The target was an HNH nuclease domain-containing protein from Eubacteriales, possibly a single domain of it.

Target sequence: MEAEFNYDLEGSTSTILETERIVKIRKPNKKIGDNLKLLYGYRCQICGQLIGEEFGSHIVEAHHIDYFVSSLNNDASNQLIVCPNHHSIIHDTNPVFDRRRLLYIYKNGLEQKLILNQHLYKARR

Starting nanobody, numbered sequentially along the chain: QVQLVETGGGLVQAGGSLRLSCAASGNTSGINSMGWYRQAPGKQRELVAAIVIDGSAFYADSVQGRFTISRDNAKNAVYLQMNSLTPEDTAVYFCNALRLGSSSSRDIGIYWGQGTQVTVSS

Here is the predicted structure of the unmutated complex.
Amino acid sequence: MEAEFNYDLEGSTSTILETERIVKIRKPNKKIGDNLKLLYGYRCQICGQLIGEEFGSHIVEAHHIDYFVSSLNNDASNQLIVCPNHHSIIHDTNPVFDRRRLLYIYKNGLEQKLILNQHLYKARR
Amino acid sequence: QVQLVETGGGLVQAGGSLRLSCAASGNTSGINSMGWYRQAPGKQRELVAAIVIDGSAFYADSVQGRFTISRDNAKNAVYLQMNSLTPEDTAVYFCNALRLGSSSSRDIGIYWGQGTQVTVSS
Repeated sequence: MEAEFNYDLEGSTSTILETERIVKIRKPNKKIGDNLKLLYGYRCQICGQLIGEEFGSHIVEAHHIDYFVSSLNNDASNQLIVCPNHHSIIHDTNPVFDRRRLLYIYKNGLEQKLILNQHLYKARR
Repeated sequence: QVQLVETGGGLVQAGGSLRLSCAASGNTSGINSMGWYRQAPGKQRELVAAIVIDGSAFYADSVQGRFTISRDNAKNAVYLQMNSLTPEDTAVYFCNALRLGSSSSRDIGIYWGQGTQVTVSS
């Protein structure tokens, strides 16, 4: 039996979770998020900011667009690279990501486009 | 602005090789990454490979070990060596470049080539 460790990709310190009854658990593919960070030069896809470089730090986070509890989709098509500010705004306000236009729609009617996008494609509908 | 021109596409038999080239011209200072994407008929465009100015390279799982991306920063060119080609690699291949400014700059540019057809016959 194999145990797979689950890494927390939401910006907390890494936590390794191992269950006694080992079932192969699908876990987030950290490599996809890390590759996307490099692709965007560690900038936020929403605001374009590069934060922390002057201190030798890269603080962007890989955000899962479809964030339902039962979803373990780690494909690049379900991830965005965002700064901590926008990551927190998205979690706090729970906007809808419109796959047809590649933008967030907030409850107050504001729409927020991505400044950077080299990996997402528009849905037909 | 940045213009991207792809060359090297064509028809090749399965098991064969092709080398794609993409040259960037215009305002090329600040190009952070260049890459190749592909789109097969009826399918979504997918990342094939990308290379950052520091030489770090990234590959889709489906091409890992068969394709090699390389970059000539002096020429602002990127190359994709495609070996062991299969019919599933048939697609239009697009060159892409991401141009970045200073850390707080809004001088960000995303540029695409027109694409080059790669056809792999069985």

Every structure and outcome described here came from computation, and no affinity was measured.

## Candidate 1: positions 58, 98 and 103

With leucine in place of Phe58, isoleucine in place of Leu98 and glutamate in place of Ser103, the complex was predicted to form less readily. Phe58 in CDR2 had packed against target Asn35 and Leu38. In CDR3, Leu98 had met target Tyr40 and Gln118, while Ser103 had hydrogen-bonded through its backbone to target Arg43 and Leu50. The variant had no reliable pose, and no single substitution could be blamed. The starting nanobody remained the working design, replaced only when a candidate surpassed it.

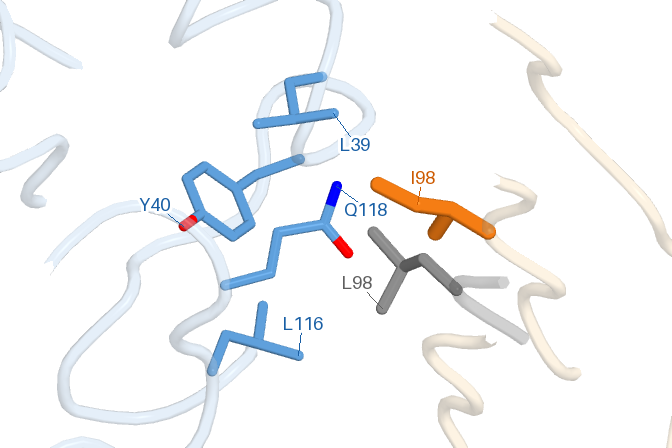
Isoleucine in place of Leu98 near target Tyr40 and Gln118, with old side chains gray, new ones orange and target residues blue. In every panel, a dashed line is a polar contact in that particular model; the text follows the consensus of the predictions, so the two can differ.

## Candidate 2: position 106

With glutamate in place of Arg106, predicted affinity decreased. This CDR3 arginine had made no lasting contact with the target, so lost contacts did not explain why the charge reversal left the pose uncertain.

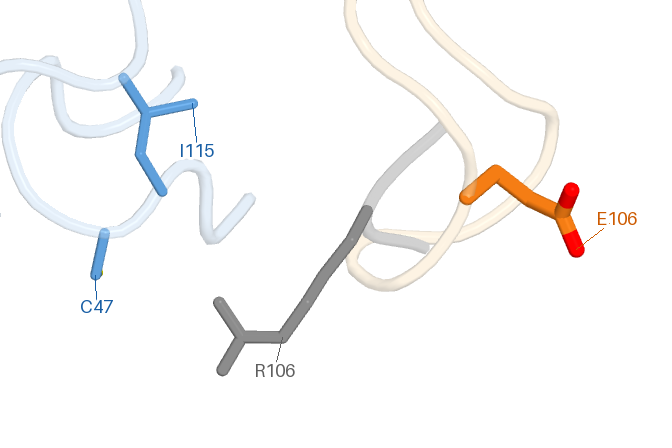
Glutamate in place of Arg106, overlaid on the earlier pose near target Cys47 and Ile115.

## Candidate 3: positions 58, 98 and 108

Given tryptophan in place of Phe58, glutamine in place of Leu98 and glutamate in place of Ile108, modelled binding dropped. Ile108 in CDR3 had rested against target Gly48 and Leu116. Making two hydrophobic contact residues polar while enlarging a third may have spoiled the packing, though no dependable pose emerged to show it.

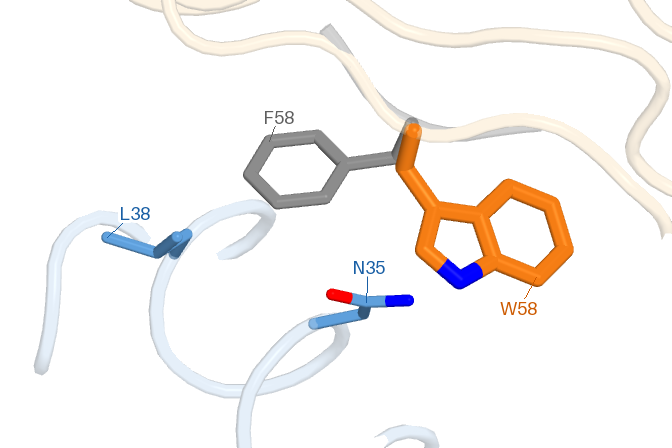
Tryptophan in place of Phe58, overlaid on the earlier pose near target Asn35 and Leu38.

## Candidate 4: positions 97 and 110

Tyrosine in place of Ala97, with leucine in place of Ile110, seemed unfavorable to predicted binding. In CDR3, Ala97 had only grazed target Gln118, whereas Ile110 had lain along target Leu116, Asn117 and Gln118. Either the added ring or the altered branching could have unsettled the pose.

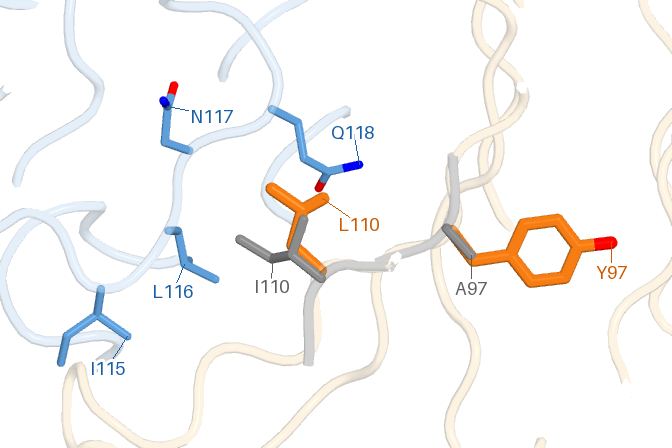
Tyrosine in place of Ala97 and leucine in place of Ile110, superimposed on the earlier pose beside target Ile115 through Gln118.

## Candidate 5: positions 33, 97 and 101

Relative to the working design, glutamate in place of Ser33, glutamine in place of Ala97 and arginine in place of Gly101 made a poorer predicted binder. Ser33 in CDR1 had hydrogen-bonded to the backbone of target Leu39, and Gly101 in CDR3 had brushed target Arg43. The variant could not be placed with confidence. Three small residues had grown, so crowding was plausible, as was repulsion between the arginines.

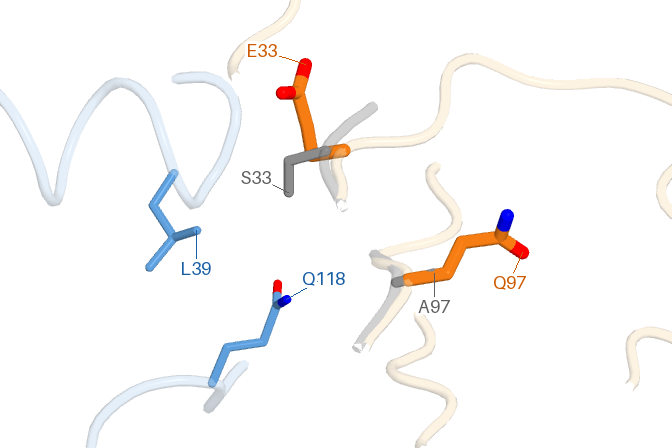
Glutamate in place of Ser33 and glutamine in place of Ala97, overlaid on the earlier pose near target Leu39 and Gln118.

## Candidate 6: position 103

Asparagine in place of Ser103 yielded a binder expected to grip the target less firmly, with no trustworthy pose. Serine had packed against target Leu50 besides making its backbone hydrogen bonds. Asparagine offers the same backbone groups, so its larger side chain may have hindered their close approach.

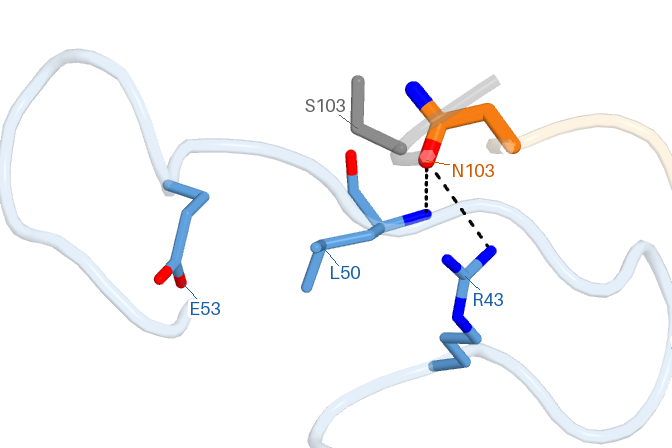
Asparagine in place of Ser103, with target Arg43, Leu50 and Glu53.

## Candidate 7: position 33

With histidine in place of Ser33, the modelled complex formed less readily and its arrangement was uncertain. Serine's short hydroxyl-bearing side chain had reached the backbone of target Leu39, and a bulky ring probably could not reproduce that geometry.

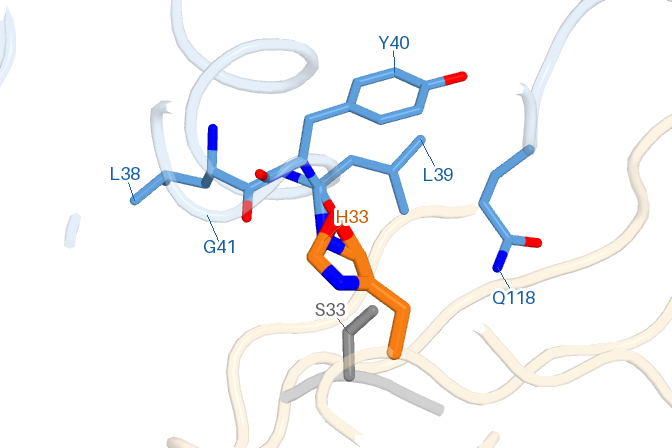
Histidine in place of Ser33, with target Leu38 through Gly41 and Gln118.

## Candidate 8: position 52

The variant with threonine in place of Val52 had lower predicted affinity and no clear pose. This CDR2 valine had packed against Leu38 on a target helix. Threonine has nearly the same shape but trades a methyl for a hydroxyl, suggesting that the contact preferred a nonpolar partner.

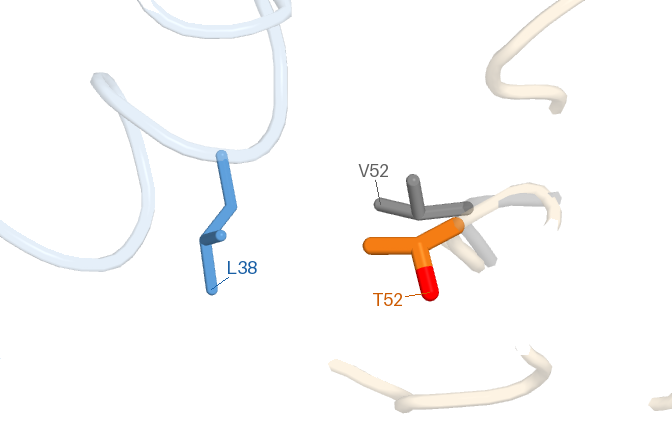
Threonine in place of Val52, superimposed on the earlier pose beside target Leu38.

## Candidate 9: positions 100 and 103

Given isoleucine in place of Leu100 and threonine in place of Ser103, computed binding fell. Both CDR3 residues had contacted target Arg43. Their replacements branch next to the backbone, which may have restricted the loop, but the unreliable pose left their separate effects unknown.

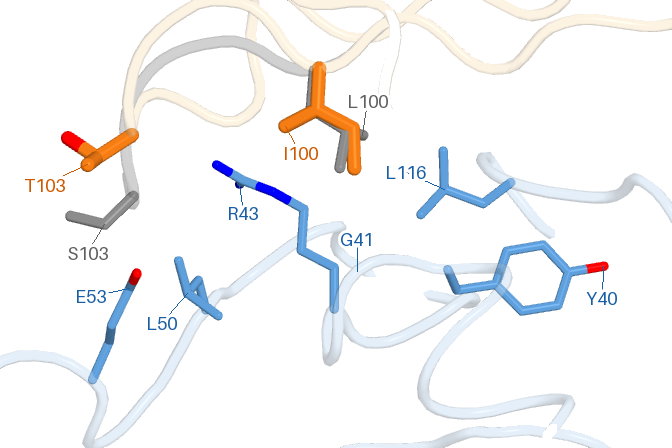
Isoleucine in place of Leu100 and threonine in place of Ser103, with target Tyr40, Arg43, Leu50 and their neighbors.

## Candidate 10: position 102

Aspartate in place of Ser102 seemed largely inconsequential for predicted binding. Both versions of this CDR3 residue hydrogen-bonded to target Arg43 through the backbone, and the added negative charge produced no salt bridge. The working design kept serine.

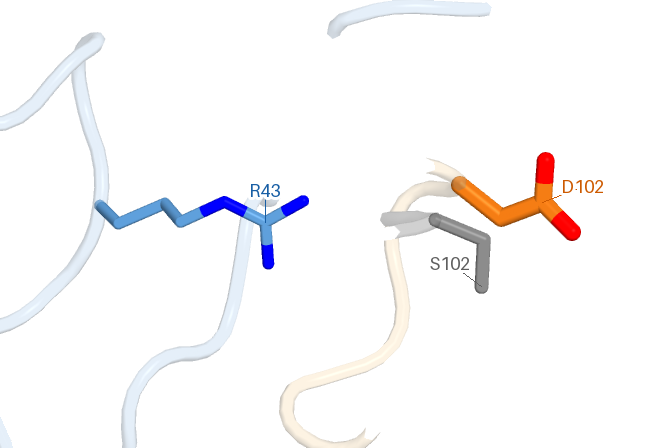
Aspartate in place of Ser102 beside target Arg43.

## Candidate 11: positions 100, 102 and 110

Glycine in place of both Leu100 and Ser102, with arginine in place of Ile110, made a poorer predicted binder than the working design. No convincing pose was found. The glycines removed side chains facing target Arg43 and may have loosened CDR3, while arginine brought charge to a hydrophobic contact with target Leu116.

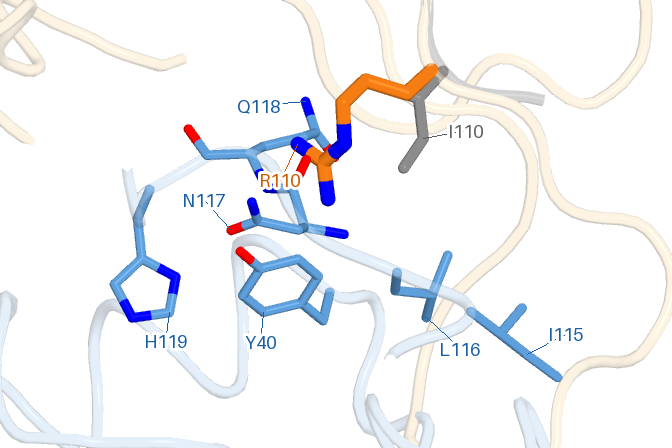
Arginine in place of Ile110, overlaid on the earlier pose near target Tyr40 and Ile115 through His119.

## Candidate 12: positions 98 and 110

Tyrosine in place of both Leu98 and Ile110 yielded a weaker predicted grip and an unresolved pose. Both original side chains had packed against target Gln118, where two aromatic rings may have been too much to accommodate.

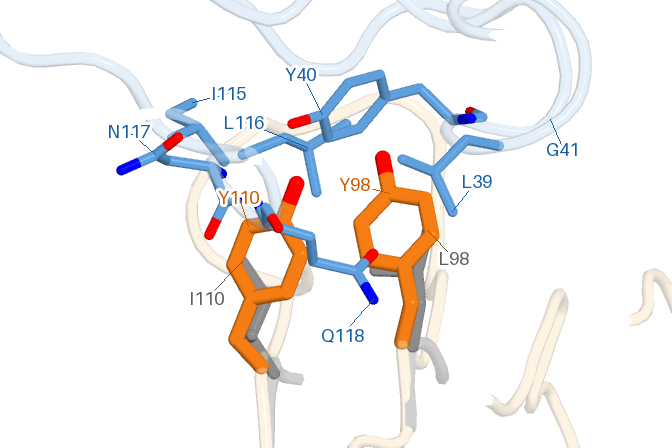
Tyrosine in place of Leu98 and Ile110, superimposed on the earlier pose near target Tyr40, Leu116 and Gln118.

## Candidate 13: positions 52, 106 and 108

With alanine in place of Val52, glutamate in place of Arg106 and valine in place of Ile108, the complex was predicted to form far more readily. This became the working design.

The pose shifted. Ala52 touched target Leu39 as well as Leu38, and Val108 kept target Leu116 while exchanging Gly48 for Arg43. Glu106 made a backbone hydrogen bond to target Arg43, and Ser102 lost its own. Binder Ser33 gained packing against target Leu39, and binder Ala50 against target Gln118.

Smaller nonpolar side chains may have allowed closer seating, but neither was tested alone. Glu106 by itself had been unfavorable, so it either depended on its companions or was outweighed by them.

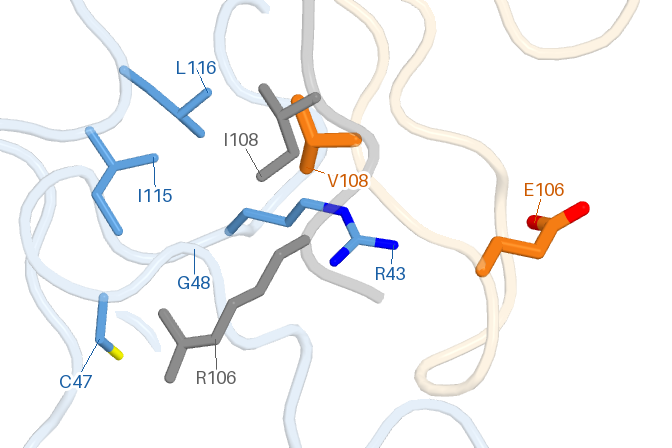
Valine in place of Ile108 and glutamate in place of Arg106, with target Arg43, Gly48, Leu116 and their neighbors.

## Candidate 14: positions 33 and 100

With asparagine in place of Ser33 and glutamate in place of Leu100, predicted affinity decreased sharply. Ser33 had been packing against target Leu39 and hydrogen-bonding to target Gln118, while Leu100 lay among target Tyr40, Arg43 and Leu116. The pose became uncertain. That partly hydrophobic site may have suited glutamate poorly despite the nearby arginine, though Asn33 could also have contributed.

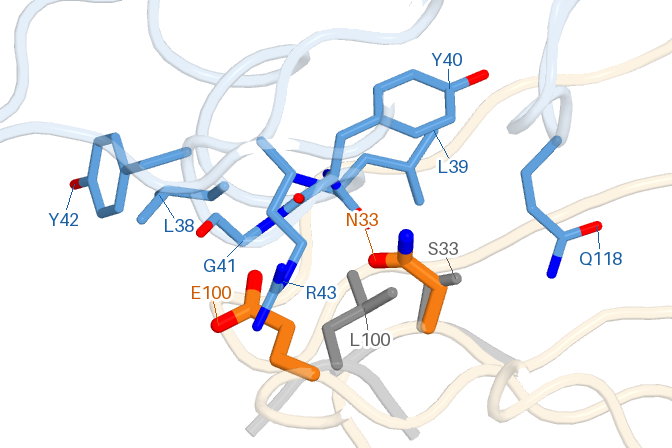
Glutamate in place of Leu100 and asparagine in place of Ser33, overlaid on the earlier pose near target Leu38 through Arg43 and Gln118.

## Candidate 15: positions 56 and 100

Given glycine in place of Ser56 and histidine in place of Leu100, modelled binding dropped steeply, with no dependable pose. Ser56 in CDR2 had hydrogen-bonded to target Asn35. Losing its hydroxyl, or putting a polar ring into the leucine's site, could each have been costly.

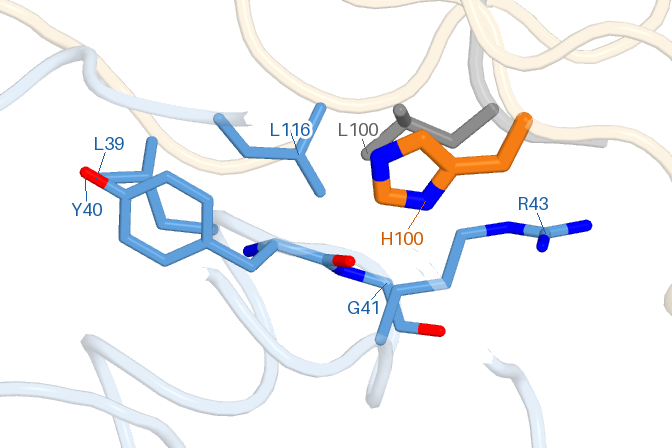
Histidine in place of Leu100, with target Leu39 through Gly41, Arg43 and Leu116.

## Candidate 16: position 54

Asparagine in place of Asp54 appeared favorable to predicted binding and was carried forward. This CDR2 residue kept its packing against target Leu38 and gained a hydrogen bond to target Asn35. An amide can donate as well as accept hydrogen bonds, and being neutral it probably sat more comfortably beside the leucine.

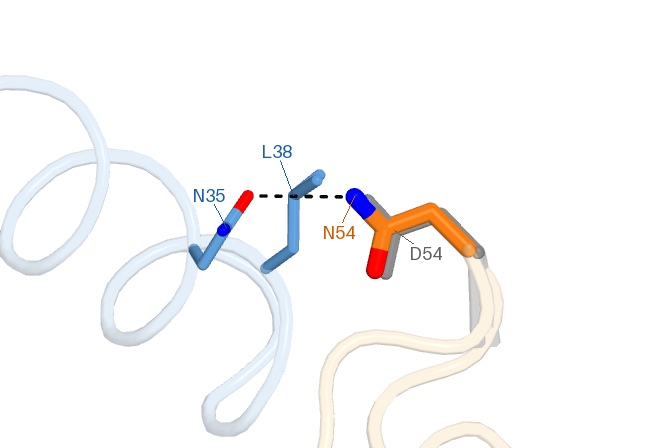
Asparagine in place of Asp54, with target Asn35 and Leu38.

## Candidate 17: positions 50 and 51

Relative to the working design, glycine in place of Ala50 and valine in place of Ile51 made a better predicted binder, and both were kept. In CDR2, Ala50's packing against target Gln118 gave way to glancing contact, while residue 51 still only skimmed target Leu39. Binder Leu47 gained packing against target Leu120, and binder Leu98 against target Tyr40, although binder Ser33 and Tyr37 lost hydrogen bonds to target Gln118. Trimming this pair may have let the neighboring leucines settle closer.

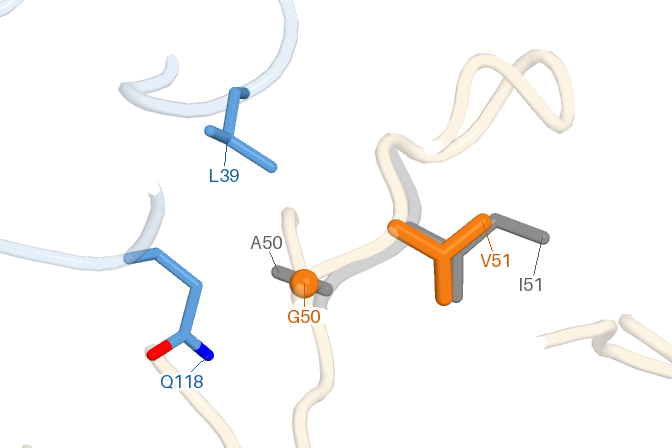
Glycine in place of Ala50 and valine in place of Ile51, with target Leu39 and Gln118.

## Candidate 18: positions 32 and 59

Threonine in place of Asn32, with methionine in place of Tyr59, yielded a binder expected to grip far less firmly. Asn32 in CDR1 had packed against target Gly41, and Tyr59 in CDR2 had scarcely reached target Tyr121. These modest contacts did not explain so large a decline or the loss of a reliable pose.

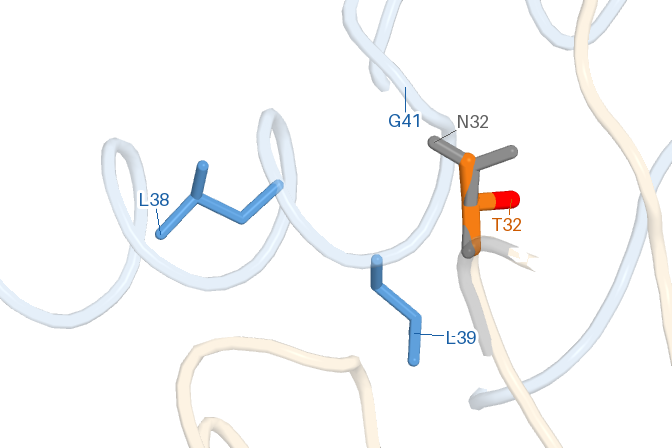
Threonine in place of Asn32, superimposed on the earlier pose near target Leu38, Leu39 and Gly41.

## The final design and the target's preferences

Candidate 17 was the best overall, with a confidently modelled interface and far better predicted binding than the starting nanobody. It carried Gly50, Val51, Ala52, Asn54, Glu106 and Val108.

Final sequence: QVQLVETGGGLVQAGGSLRLSCAASGNTSGINSMGWYRQAPGKQRELVAGVAINGSAFYADSVQGRFTISRDNAKNAVYLQMNSLTPEDTAVYFCNALRLGSSSSEDVGIYWGQGTQVTVSS

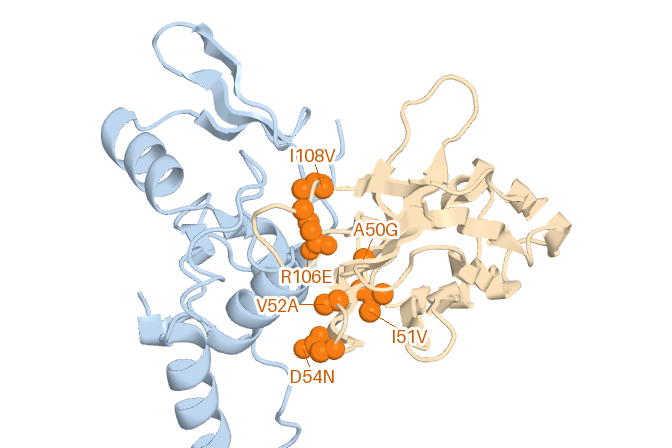
The final complex, with the target pale blue, the binder pale orange and side chains that differ from the start as orange spheres.

Against the target helix bearing Asn35, Leu38 and Leu39, the predictions favored small binder residues, namely Ser33 and a nonpolar Ala52. They also favored neutral hydrogen-bonding partners for target Asn35 at binder positions 54 and 56, beside the broad packing of Phe58.

Around target Tyr40, Arg43 and Leu116, the favored binder offered aliphatic Leu98, Leu100 and Val108, with a compact Ser103. Target Arg43 was engaged by packing and backbone hydrogen bonds rather than charge pairing. Along the target loop from Asn117 to Lys122, binder Tyr37, Gln44 and Asn96 supplied hydrogen bonds, and Leu47, Ala60 and Asp61 supplied packing.

The predictions argued against enlarging binder Ser33 or Ser103 and against a hydroxyl at position 52. Less certainly, because those substitutions came in groups, they discouraged polar or aromatic replacements for the aliphatic CDR3 contacts. Overall, they favored modest trimming and neutral hydrogen bonding over added bulk.